# Mutating an antibody Fv against an actinomycete response regulator

The target is a response regulator transcription factor from Actinomycetes, possibly just one domain of it, and the binder is an antibody Fv. All structures and binding outcomes described here come from computation rather than measurement.

Target sequence: MINSALAGHDDVSQWKKRLVNVSLLSSREREVFLLLGNGSANREIAKRLSLSERTVKAHLTRIMIKLEVESRLQAGLVSCVYQLDARSSIPG

Starting design: VH: EVKLEESGGGLVQPGRSMKLSCVASGFTTGPILANWVRQSPEKGLEWIAQILYLNGETETYYSDSVKGRFTISRDDSKSSVYLQMKNLRSEDMGIYYCTWLNDGVENWGQGTSVTVSS VL: DVVMTQTPLSLPVSLGDQASISCRSSQSLLDKYANPALHWYLQKPGQSPKLLIHRVSNRASGVPDRFSGSGSGTDFTLKISRVEAEDLGVYFCSQSEIDPPTFGGGTKLELK

Modelled complex:
Amino acid sequence: MINSALAGHDDVSQWKKRLVNVSLLSSREREVFLLLGNGSANREIAKRLSLSERTVKAHLTRIMIKLEVESRLQAGLVSCVYQLDARSSIPG
Amino acid sequence: EVKLEESGGGLVQPGRSMKLSCVASGFTTGPILANWVRQSPEKGLEWIAQILYLNGETETYYSDSVKGRFTISRDDSKSSVYLQMKNLRSEDMGIYYCTWLNDGVENWGQGTSVTVSS
Amino acid sequence: DVVMTQTPLSLPVSLGDQASISCRSSQSLLDKYANPALHWYLQKPGQSPKLLIHRVSNRASGVPDRFSGSGSGTDFTLKISRVEAEDLGVYFCSQSEIDPPTFGGGTKLELK
């Protein structure tokens, strides 16, 4: 489980903040963000969303800034955790 | 205390140039997501430009109304973002605000006034 | 660009009144995953706009619960249940769902 792979208290607190910050993403940014969790490359994302690669790059940069992550890999990991957490966190 | 301060506005003749500054204090260092937004009586609030900075790379985006005439830029050593405005027109008149994302919060300065008059 | 139309342009009230401000977009603002990126700002005289509500109905930090937002598609509403003096000013809606982000023309909330 990705949750069990997270280190220490400080690391867990940062991951919670990143997950909360998903609410800052626009609809298009969230679409890009979710596809990052699937390991999709910028060209594939562009094709799927009918966007230019330049536009996808802009969304990726905004995602990383908003989520306070340093890399595409970290953004993808947040996306993966977000999607797994959404399945585990059944409303109610 | 987090604060944004714009400066550089004033009176300018059509066709001339002006450079606006936005200085951030109390912000965390590193990534930048900042915008210029202008407010005029005719058009209200209007997004003008955005600058993104992450991992040594800068990206800039412009509204169609200013593309080719305005340049957004940054200087990390001064915690500043700039708007270089060239070939100013009467429709560029207004109050210019900078916005800057910090710790998940959208911050706005107090604005700097640009008057374009012959 | 998406045109955001606010009504009324001016809304005279007495303190304690309920106020309702409408915002309509020229294109449907639909988001598959959440409320659309439709936001509300208050600008008091001599100040910059300040965020009140983001994504239709989520109050920004420190915004009192007498402010509420609702709507979908092209029609959105901001309500103030009991107007207080600090609520006076100009309210703007904005959208960041469809590039470029655009703003409404404003609604001035003022005393009768």
């Amino acid at each position: 489980m990705i949750n069990s792979a997270l280190a220490g208290h400080d690391d867990v607190s940062q991951w919670k903040k990143r997950l909360v910050n998903v609410s800052l993403l626009s609809s298009r940014e969230r679409e890009v963000f979710l596809l990052l969790g699937n390991g999709s490359a910028n060209r594939e994302i562009a094709k799927r969303l009918s966007l230019s690669e330049r536009t996808v790059k802009a969304h990726l940069t905004r995602i990383m800034i908003k989520l306070e992550v340093e890399s595409r890999l970290q953004a993808g990991l947040v996306s993966c955790v977000y999607q797994l957490d959404a399945r585990s966190s059944i409303p109610g | 205390e987090v604060k944004l301060e714009e400066s550089g506005g004033g009176l300018v003749q059509p066709g001339r140039s002006m450079k606006l500054s936005c200085v951030a204090s109390g912000f965390t260092t590193g990534p930048i997501l900042a915008n210029w937004v202008r407010q005029s009586p005719e058009k209200g609030l209007e997004w003008i430009a955005q600058i993104l900075y992450l991992n040594g790379e800068t990206e800039t985006y412009y509204s169609d109304s200013v593309k080719g005439r305005f340049t957004i830029s940054r200087d990390d050593s001064k915690s500043s973002v700039y708007l270089q405005m060239k070939n100013l027109r009467s429709e560029d008149m207004g109050i210019y605000y900078c916005t800057w994302l910090n710790d998940g919060v959208e911050n706005w300065g107090q604005g700097t006034s640009v008057t374009v008059s012959s | 660009d998406v045109v955001m139309t606010q009504t009324p342009l001016s809304l005279p009230v007495s303190l304690g009144d309920q106020a309702s401000i409408s915002c309509r977009s020229s294109q449907s603002l639909l988001d598959k995953y959440a409320n659309p990126a439709l936001h509300w700002y208050l600008q008091k005289p001599g100040q910059s706009p300040k965020l009140l509500i983001h994504r239709v109905s989520n109050r920004a930090s420190g915004v009192p619960d007498r402010f509420s937002g609702s709507g979908s598609g092209t029609d959105f509403t901001l309500k103030i249940s009991r107007v207080e003096a600090e609520d006076l000013g100009v309210y703007f809606c904005s959208q960041s769902e469809i590039d470029p982000p655009t703003f409404g023309g404003g609604t001035k909330l003022e005393l009768k």

Binder residues carry H: or L: for the heavy or light chain and are numbered sequentially along each. Residues without a prefix belong to the target.

In the starting design, the heavy chain covers the target helix that carries Lys57 through Lys66. H:Pro31, H:Leu33, H:Leu52 and H:Leu54 gather around Ile65, and H:Leu101 lies against Lys66. H:Gln50 hydrogen-bonds to Arg62, while H:Glu57 and H:Glu59 form salt bridges with Lys57. The light chain meets an earlier stretch, with L:Arg55 bonding to the backbone of Ser23 and Leu25, L:Glu97 bonding to Ser27, and L:Tyr33 resting against Arg30 and Leu34.

Each mutant is compared with the parent sequence, meaning the best design up to that point.

## H:E57D

Predicted affinity is about the same with H:E57D, and the parent sequence stays. The shorter acid in CDR-H2 gives up the salt bridge to Lys57, while L:Asp99 gains one with Arg62. Either the original bridge contributes little or the new one compensates.

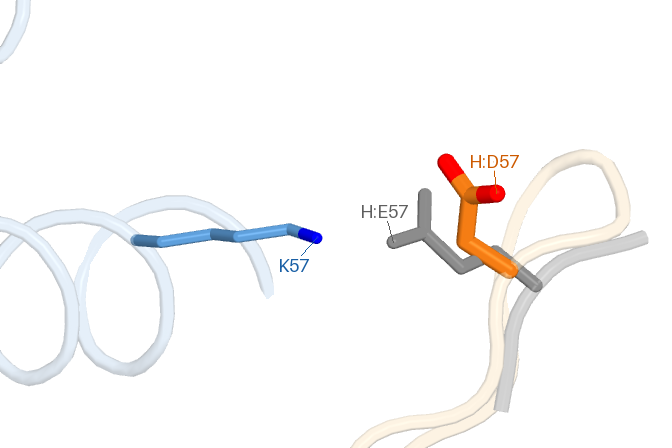
H:E57D beside Lys57, with the old side chain in gray, the new one in orange and the target in blue. Only one of the repeated predictions is pictured each time, with dashes for its possible hydrogen bonds; a bond that most other predictions lack is treated as absent in the text.

## H:L101I

H:L101I ranks lower and is dropped. Leucine at this CDR-H3 position lies against Lys66, whereas isoleucine makes no lasting contact. The two are the same size, so branching nearer the backbone probably keeps isoleucine from reaching the lysine.

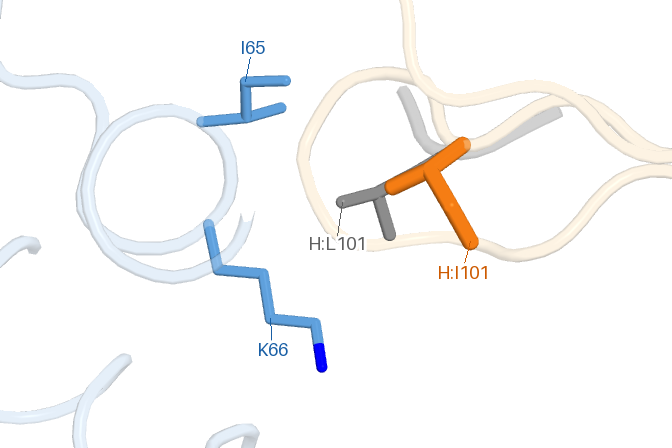
H:L101I with Ile65 and Lys66.

## H:L52S and H:E59P

Together, H:L52S and H:E59P rank far lower and are discarded. In the parent sequence, H:Leu52 nestles among Thr61, Arg62 and Ile65, and H:Glu59 engages Lys57 and Thr61. The mutant cannot be placed reliably on the target. Serine removes hydrophobic bulk and proline may distort CDR-H2, but their effects cannot be separated.

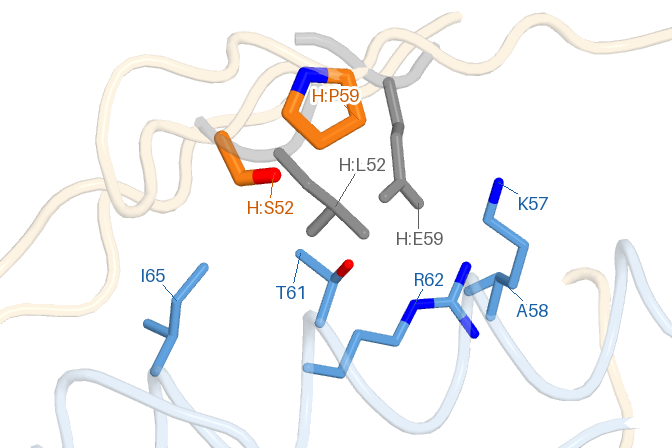
H:L52S and H:E59P with Lys57, Ala58, Thr61, Arg62 and Ile65.

## H:N102Y and L:L30K

Combining H:N102Y with L:L30K leaves the ranking essentially unchanged, so neither is kept. Neither asparagine nor tyrosine engages the target from CDR-H3, and the CDR-L1 lysine only grazes Ser27, as leucine does. Both positions seem peripheral. The L:Asp99 bridge to Arg62 reappears without evident benefit.

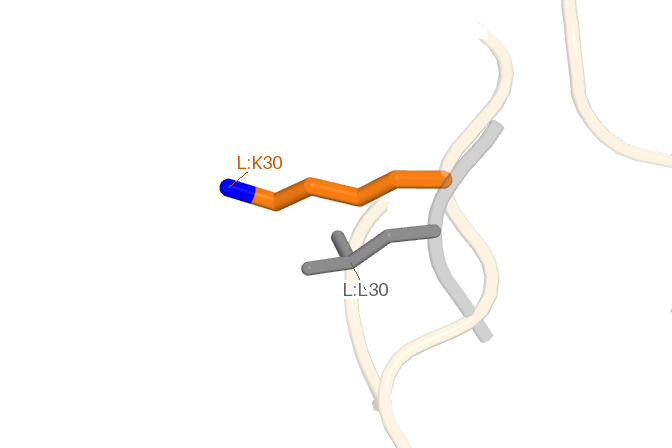
L:L30K, with no target residue near enough to draw.

## H:P31R and L:N35E

The mutant carrying H:P31R and L:N35E has higher predicted affinity and becomes the parent sequence. In CDR-H1, arginine retains proline's contact with Ile65 and extends to Glu68, where a positive charge should be welcome. The CDR-L1 position has no persistent contact as asparagine or glutamate. Arginine is the more visible explanation, though neither mutation is tested alone.

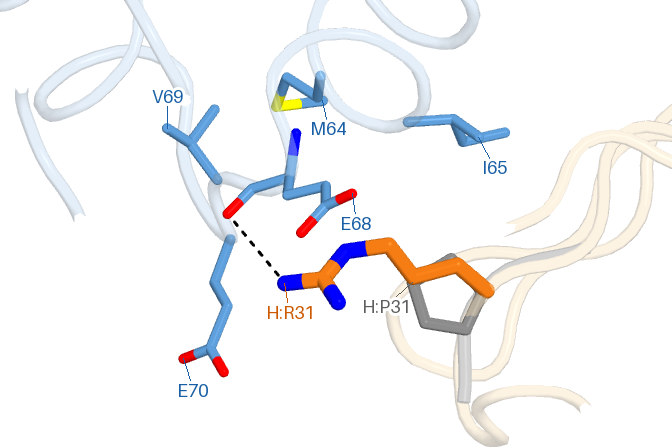
H:P31R with Met64, Ile65, Glu68, Val69 and Glu70.

## H:G104R

H:G104R ranks higher and is carried forward. Glycine in CDR-H3 only brushes Leu24 and Glu68. Arginine lies along Asn21 and Leu24 and hydrogen-bonds to Asn21, so its long stem and polar tip appear to claim unused surface. Elsewhere, H:Glu59 settles against Lys57 and L:Glu97 loses a hydrogen bond to Ser27.

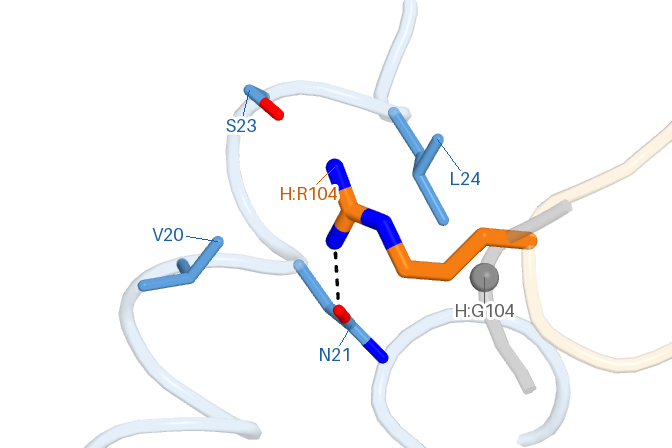
H:G104R with Val20, Asn21, Ser23 and Leu24.

## H:E59R

With H:E59R, predicted affinity is far lower, and the mutation is rejected. Arginine still hydrogen-bonds to Thr61 but loses glutamate's salt bridge to Lys57 and its close fit against both residues. Placing a bulky positive group beside Lys57 probably costs more than simply removing the acid would.

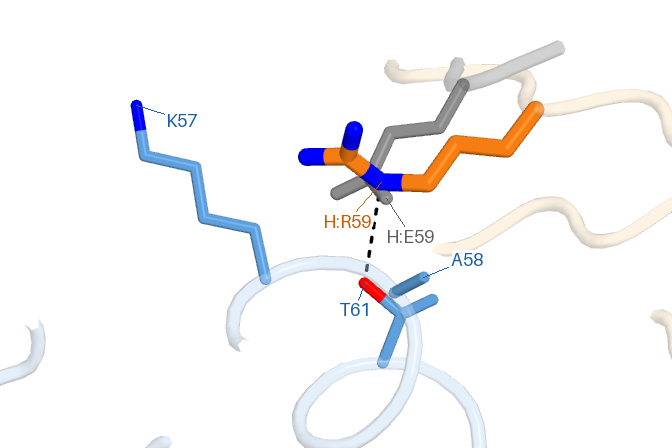
H:E59R with Lys57, Ala58 and Thr61.

## H:L52V and H:R104G

Pairing H:L52V with the reversion H:R104G gives a lower rank, and the parent sequence stands. Valine hardly reaches Thr61, Arg62 and Ile65. Glycine exchanges arginine's contacts with Asn21 and Leu24 for a backbone hydrogen bond to Glu68, and the H:Glu59 bridge to Lys57 also disappears. Since the reversion undoes an earlier gain, valine's share is unclear.

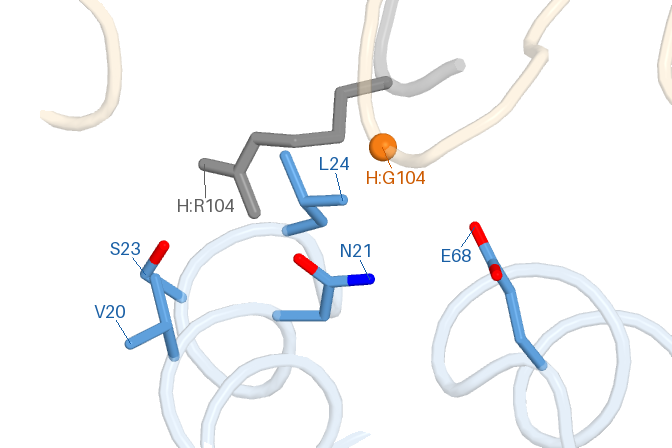
H:R104G with Val20, Asn21, Ser23, Leu24 and Glu68.

## L:R55Q and L:E97L

L:R55Q with L:E97L ranks far lower and is set aside. In CDR-L2, glutamine still hydrogen-bonds to Ser23 but lacks arginine's packing there. In CDR-L3, leucine stays against Ser27 with a backbone-to-backbone bond, but loses glutamate's bond to the Arg28 backbone. The Fv changes position and L:Tyr33 leaves Arg30. These losses seem to outweigh relieving the like-charge pairing of L:Arg55 and Arg30, though either mutation could be responsible.

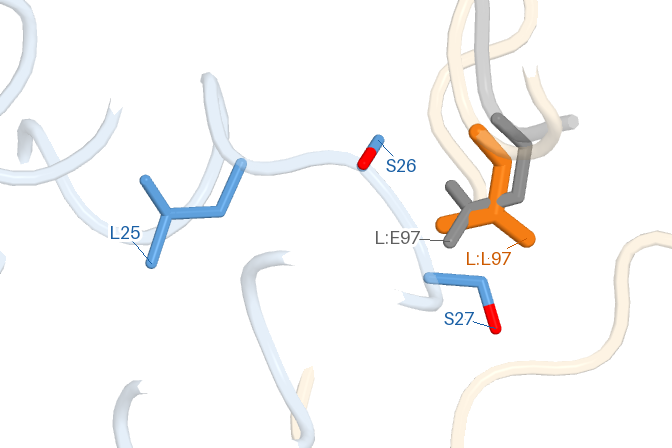
L:E97L with Leu25, Ser26 and Ser27, with the old binder superimposed on the new pose.

## H:L52F

On its own, H:L52F gives far lower predicted affinity and is not retained. Phenylalanine touches everything leucine does and adds Ala58, but the binder moves, and H:Glu59 loses its bonds to Lys57 and Thr61. The ring is probably too large for this spot. More contact at one residue can come at the expense of the overall fit.

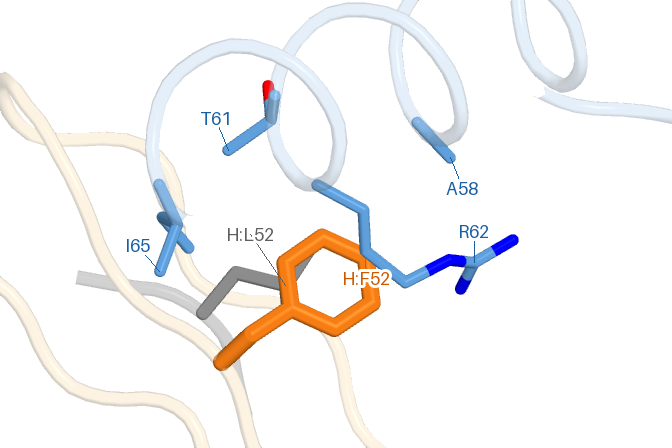
H:L52F with Ala58, Thr61, Arg62 and Ile65.

## L:A34P

The ranking scarcely moves with L:A34P, so alanine stays. Alanine in CDR-L1 skims Ser27 and Arg30, while proline sits more firmly against Arg30. L:Lys32 gains a salt bridge with Glu31 and L:Glu97 a hydrogen bond to Ser27. The contacts do not explain why these additions bring no benefit.

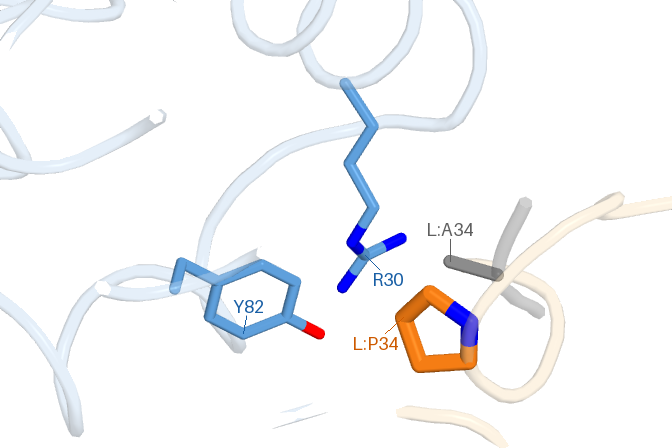
L:A34P with Arg30 and Tyr82.

## H:L101R and L:A34Y

Predicted affinity is lower for H:L101R with L:A34Y, and both are dropped. Tyrosine goes well beyond alanine, contacting Val22, Ser23 and Arg30 and hydrogen-bonding to Tyr82. Arginine only grazes Leu24 and Lys66, and leucine's own contact with Ile65 and Lys66 is also faint in this comparison. A positive charge near Lys66 may be the problem, but the tyrosine cannot be ruled out.

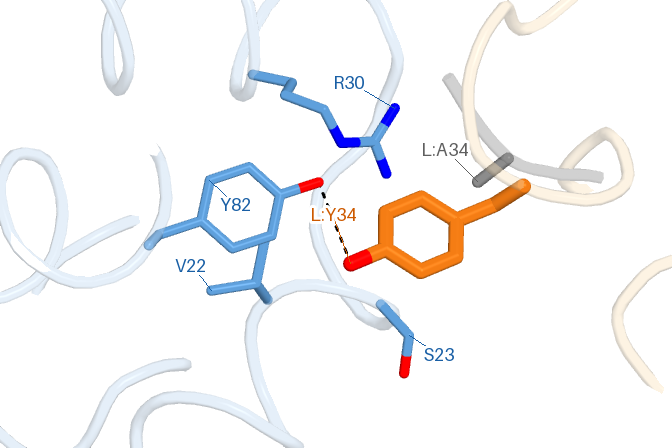
L:A34Y with Val22, Ser23, Arg30 and Tyr82, with the old binder overlaid on the new pose.

## L:A37L and L:E97D

L:A37L and L:E97D together rank higher, making this mutant the parent sequence. Alanine in CDR-L1 reaches only Ser26, whereas leucine spans Leu24, Leu25 and Ser26. Aspartate gives up the Arg28 backbone but bonds to both the backbone and side chain of Ser27. L:Asp31 also gains a salt bridge with Arg30, and L:Arg55 no longer sits close to that like charge. Fuller hydrophobic packing and a better polar fit may both contribute.

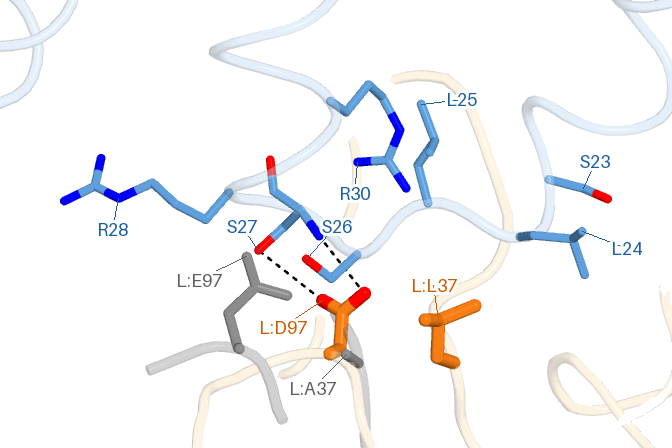
L:A37L and L:E97D with the stretch from Ser23 to Arg28, and Arg30.

## H:L101Y and L:D31T

H:L101Y plus L:D31T ranks about level with the parent sequence, which is retained. Tyrosine keeps leucine's contact with Lys66 and adds Ile65, but H:Leu33 loses Lys66, and H:Leu52 and H:Leu54 lose Ile65. Threonine forfeits the salt bridge to Arg30 and just brushes Ser27. Gains and losses may cancel.

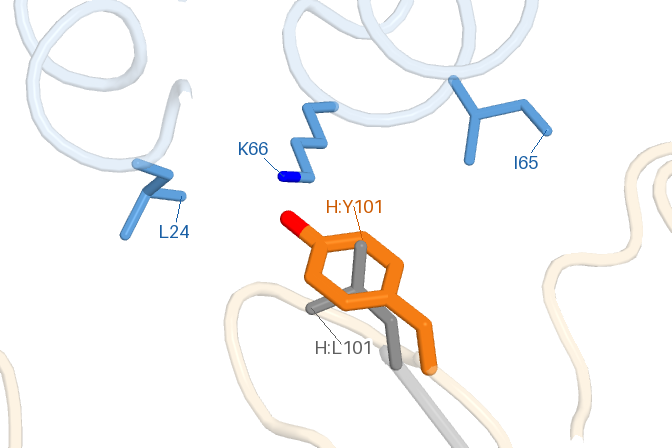
H:L101Y with Leu24, Ile65 and Lys66.

## H:L101D

Introducing H:L101D lowers predicted affinity, so leucine remains. Aspartate might seem a natural partner for Lys66, yet it forms no stable contact. H:Arg104 also loses its contact with Val20, although H:Arg31 gains bonds to the backbone of Met64 and Val69. The position appears to need a side chain that lies along the lysine's hydrocarbon stem.

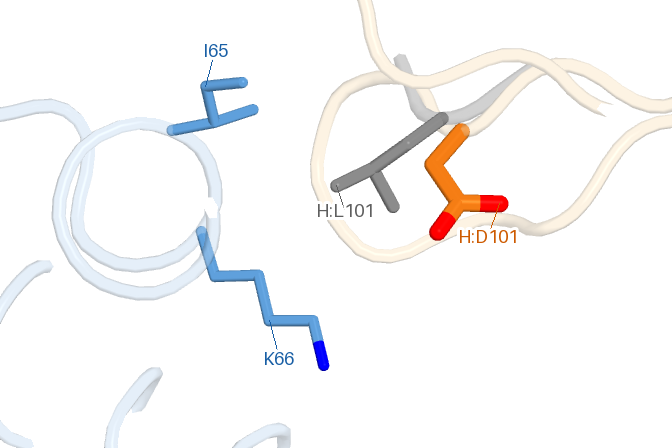
H:L101D with Ile65 and Lys66.

## H:R104G and L:L37N

The combination of H:R104G and L:L37N ranks lower and is not adopted. Glycine surrenders arginine's hold on Val20, Asn21 and Leu24, keeping only a faint touch on Leu24. Asparagine merely skims Leu25, Ser26 and Ser27, in place of leucine's close fit from Leu24 to Ser26. Both mutations strip cover from Leu24, which a new salt bridge between H:Asp103 and Lys17 apparently cannot offset.

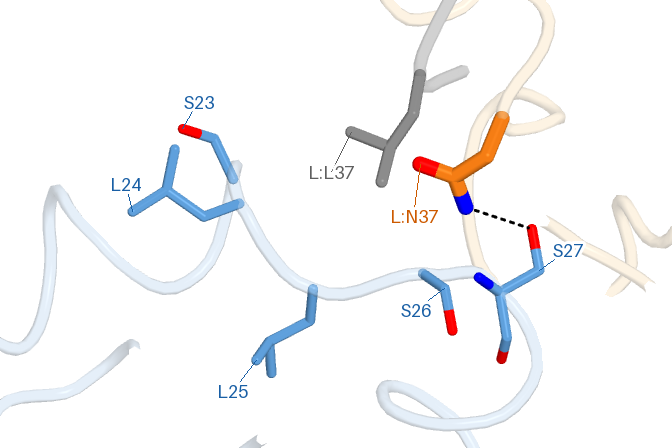
L:L37N with the stretch from Ser23 to Ser27.

## H:E59S

Predicted affinity shows no clear change with H:E59S, and the parent sequence is kept. Serine loses the salt bridge to Lys57 and all steady contact with Thr61, while H:Arg104 gains a bond to the Val20 backbone. Glutamate therefore looks dispensable, which suggests that H:E59R suffers from arginine's charge or bulk.

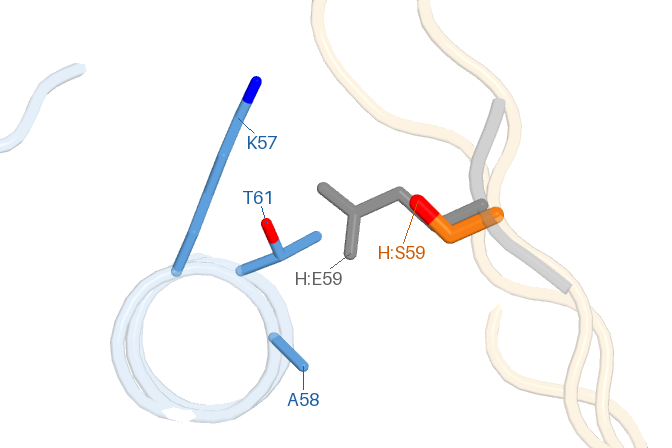
H:E59S with Lys57, Ala58 and Thr61.

## H:Y53L and H:L101I

A lower rank follows from H:Y53L with H:L101I, and neither is kept. Tyrosine and leucine at the CDR-H2 position both only graze Ile65. Isoleucine again loses leucine's contact with Lys66, although H:Leu54 gains one with Thr61. Because H:L101I also ranks lower alone, it is the likelier cause.

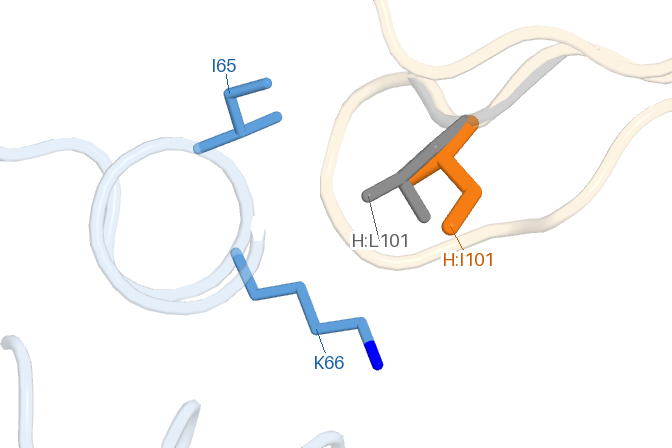
H:L101I with Ile65 and Lys66.

## The resulting design

The best design carries H:P31R, H:G104R, L:N35E, L:A37L and L:E97D. It ranks far higher than the starting design, and its interface is modelled with confidence.

Final sequence: VH: EVKLEESGGGLVQPGRSMKLSCVASGFTTGRILANWVRQSPEKGLEWIAQILYLNGETETYYSDSVKGRFTISRDDSKSSVYLQMKNLRSEDMGIYYCTWLNDRVENWGQGTSVTVSS VL: DVVMTQTPLSLPVSLGDQASISCRSSQSLLDKYAEPLLHWYLQKPGQSPKLLIHRVSNRASGVPDRFSGSGSGTDFTLKISRVEAEDLGVYFCSQSDIDPPTFGGGTKLELK

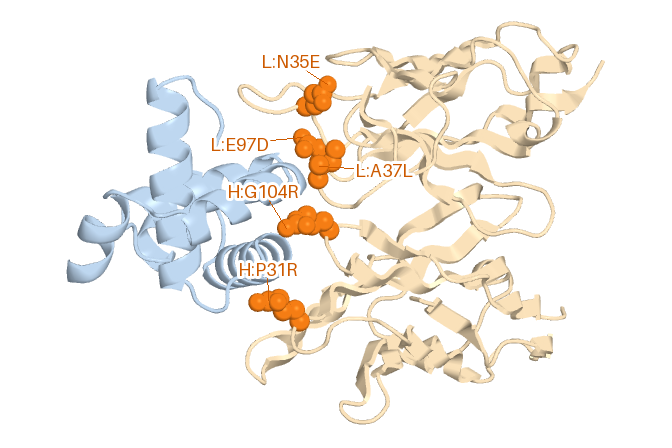
The whole final complex, with the target in pale blue, the binder in pale orange and the side chains that differ from the start as orange spheres.

## What this target wants from a binder

On the helix around Ile65, the predictions favor well-fitted hydrophobic side chains. H:Leu33, H:Leu52 and H:Leu54 carry this patch, with H:Leu101 against Lys66. H:Leu52 seems to be the right size: phenylalanine ranks far lower, and the smaller serine and valine appear only in lower-ranking pairs. In place of H:Leu101, avoid isoleucine, aspartate and probably arginine, though tyrosine may be tolerated.

Around Leu24, the predictions favor side chains long enough to cover the surface. H:Arg104, which also hydrogen-bonds to Asn21, is the one gain shown by a single mutation. L:Leu37 covering Leu24 through Ser26, L:Asp97 bonding to Ser27 and H:Arg31 reaching Glu68 all belong to favored pairs, so their individual contributions are less certain. Replacing L:Arg55 and the acid at L:97 together is strongly disfavored.

Near Lys57, the predictions accept glutamate or serine at H:59 but not arginine, and individual salt bridges to that lysine appear expendable. Overall, they favor filling unused surface while preserving the way the Fv sits, and avoiding bulk that displaces it.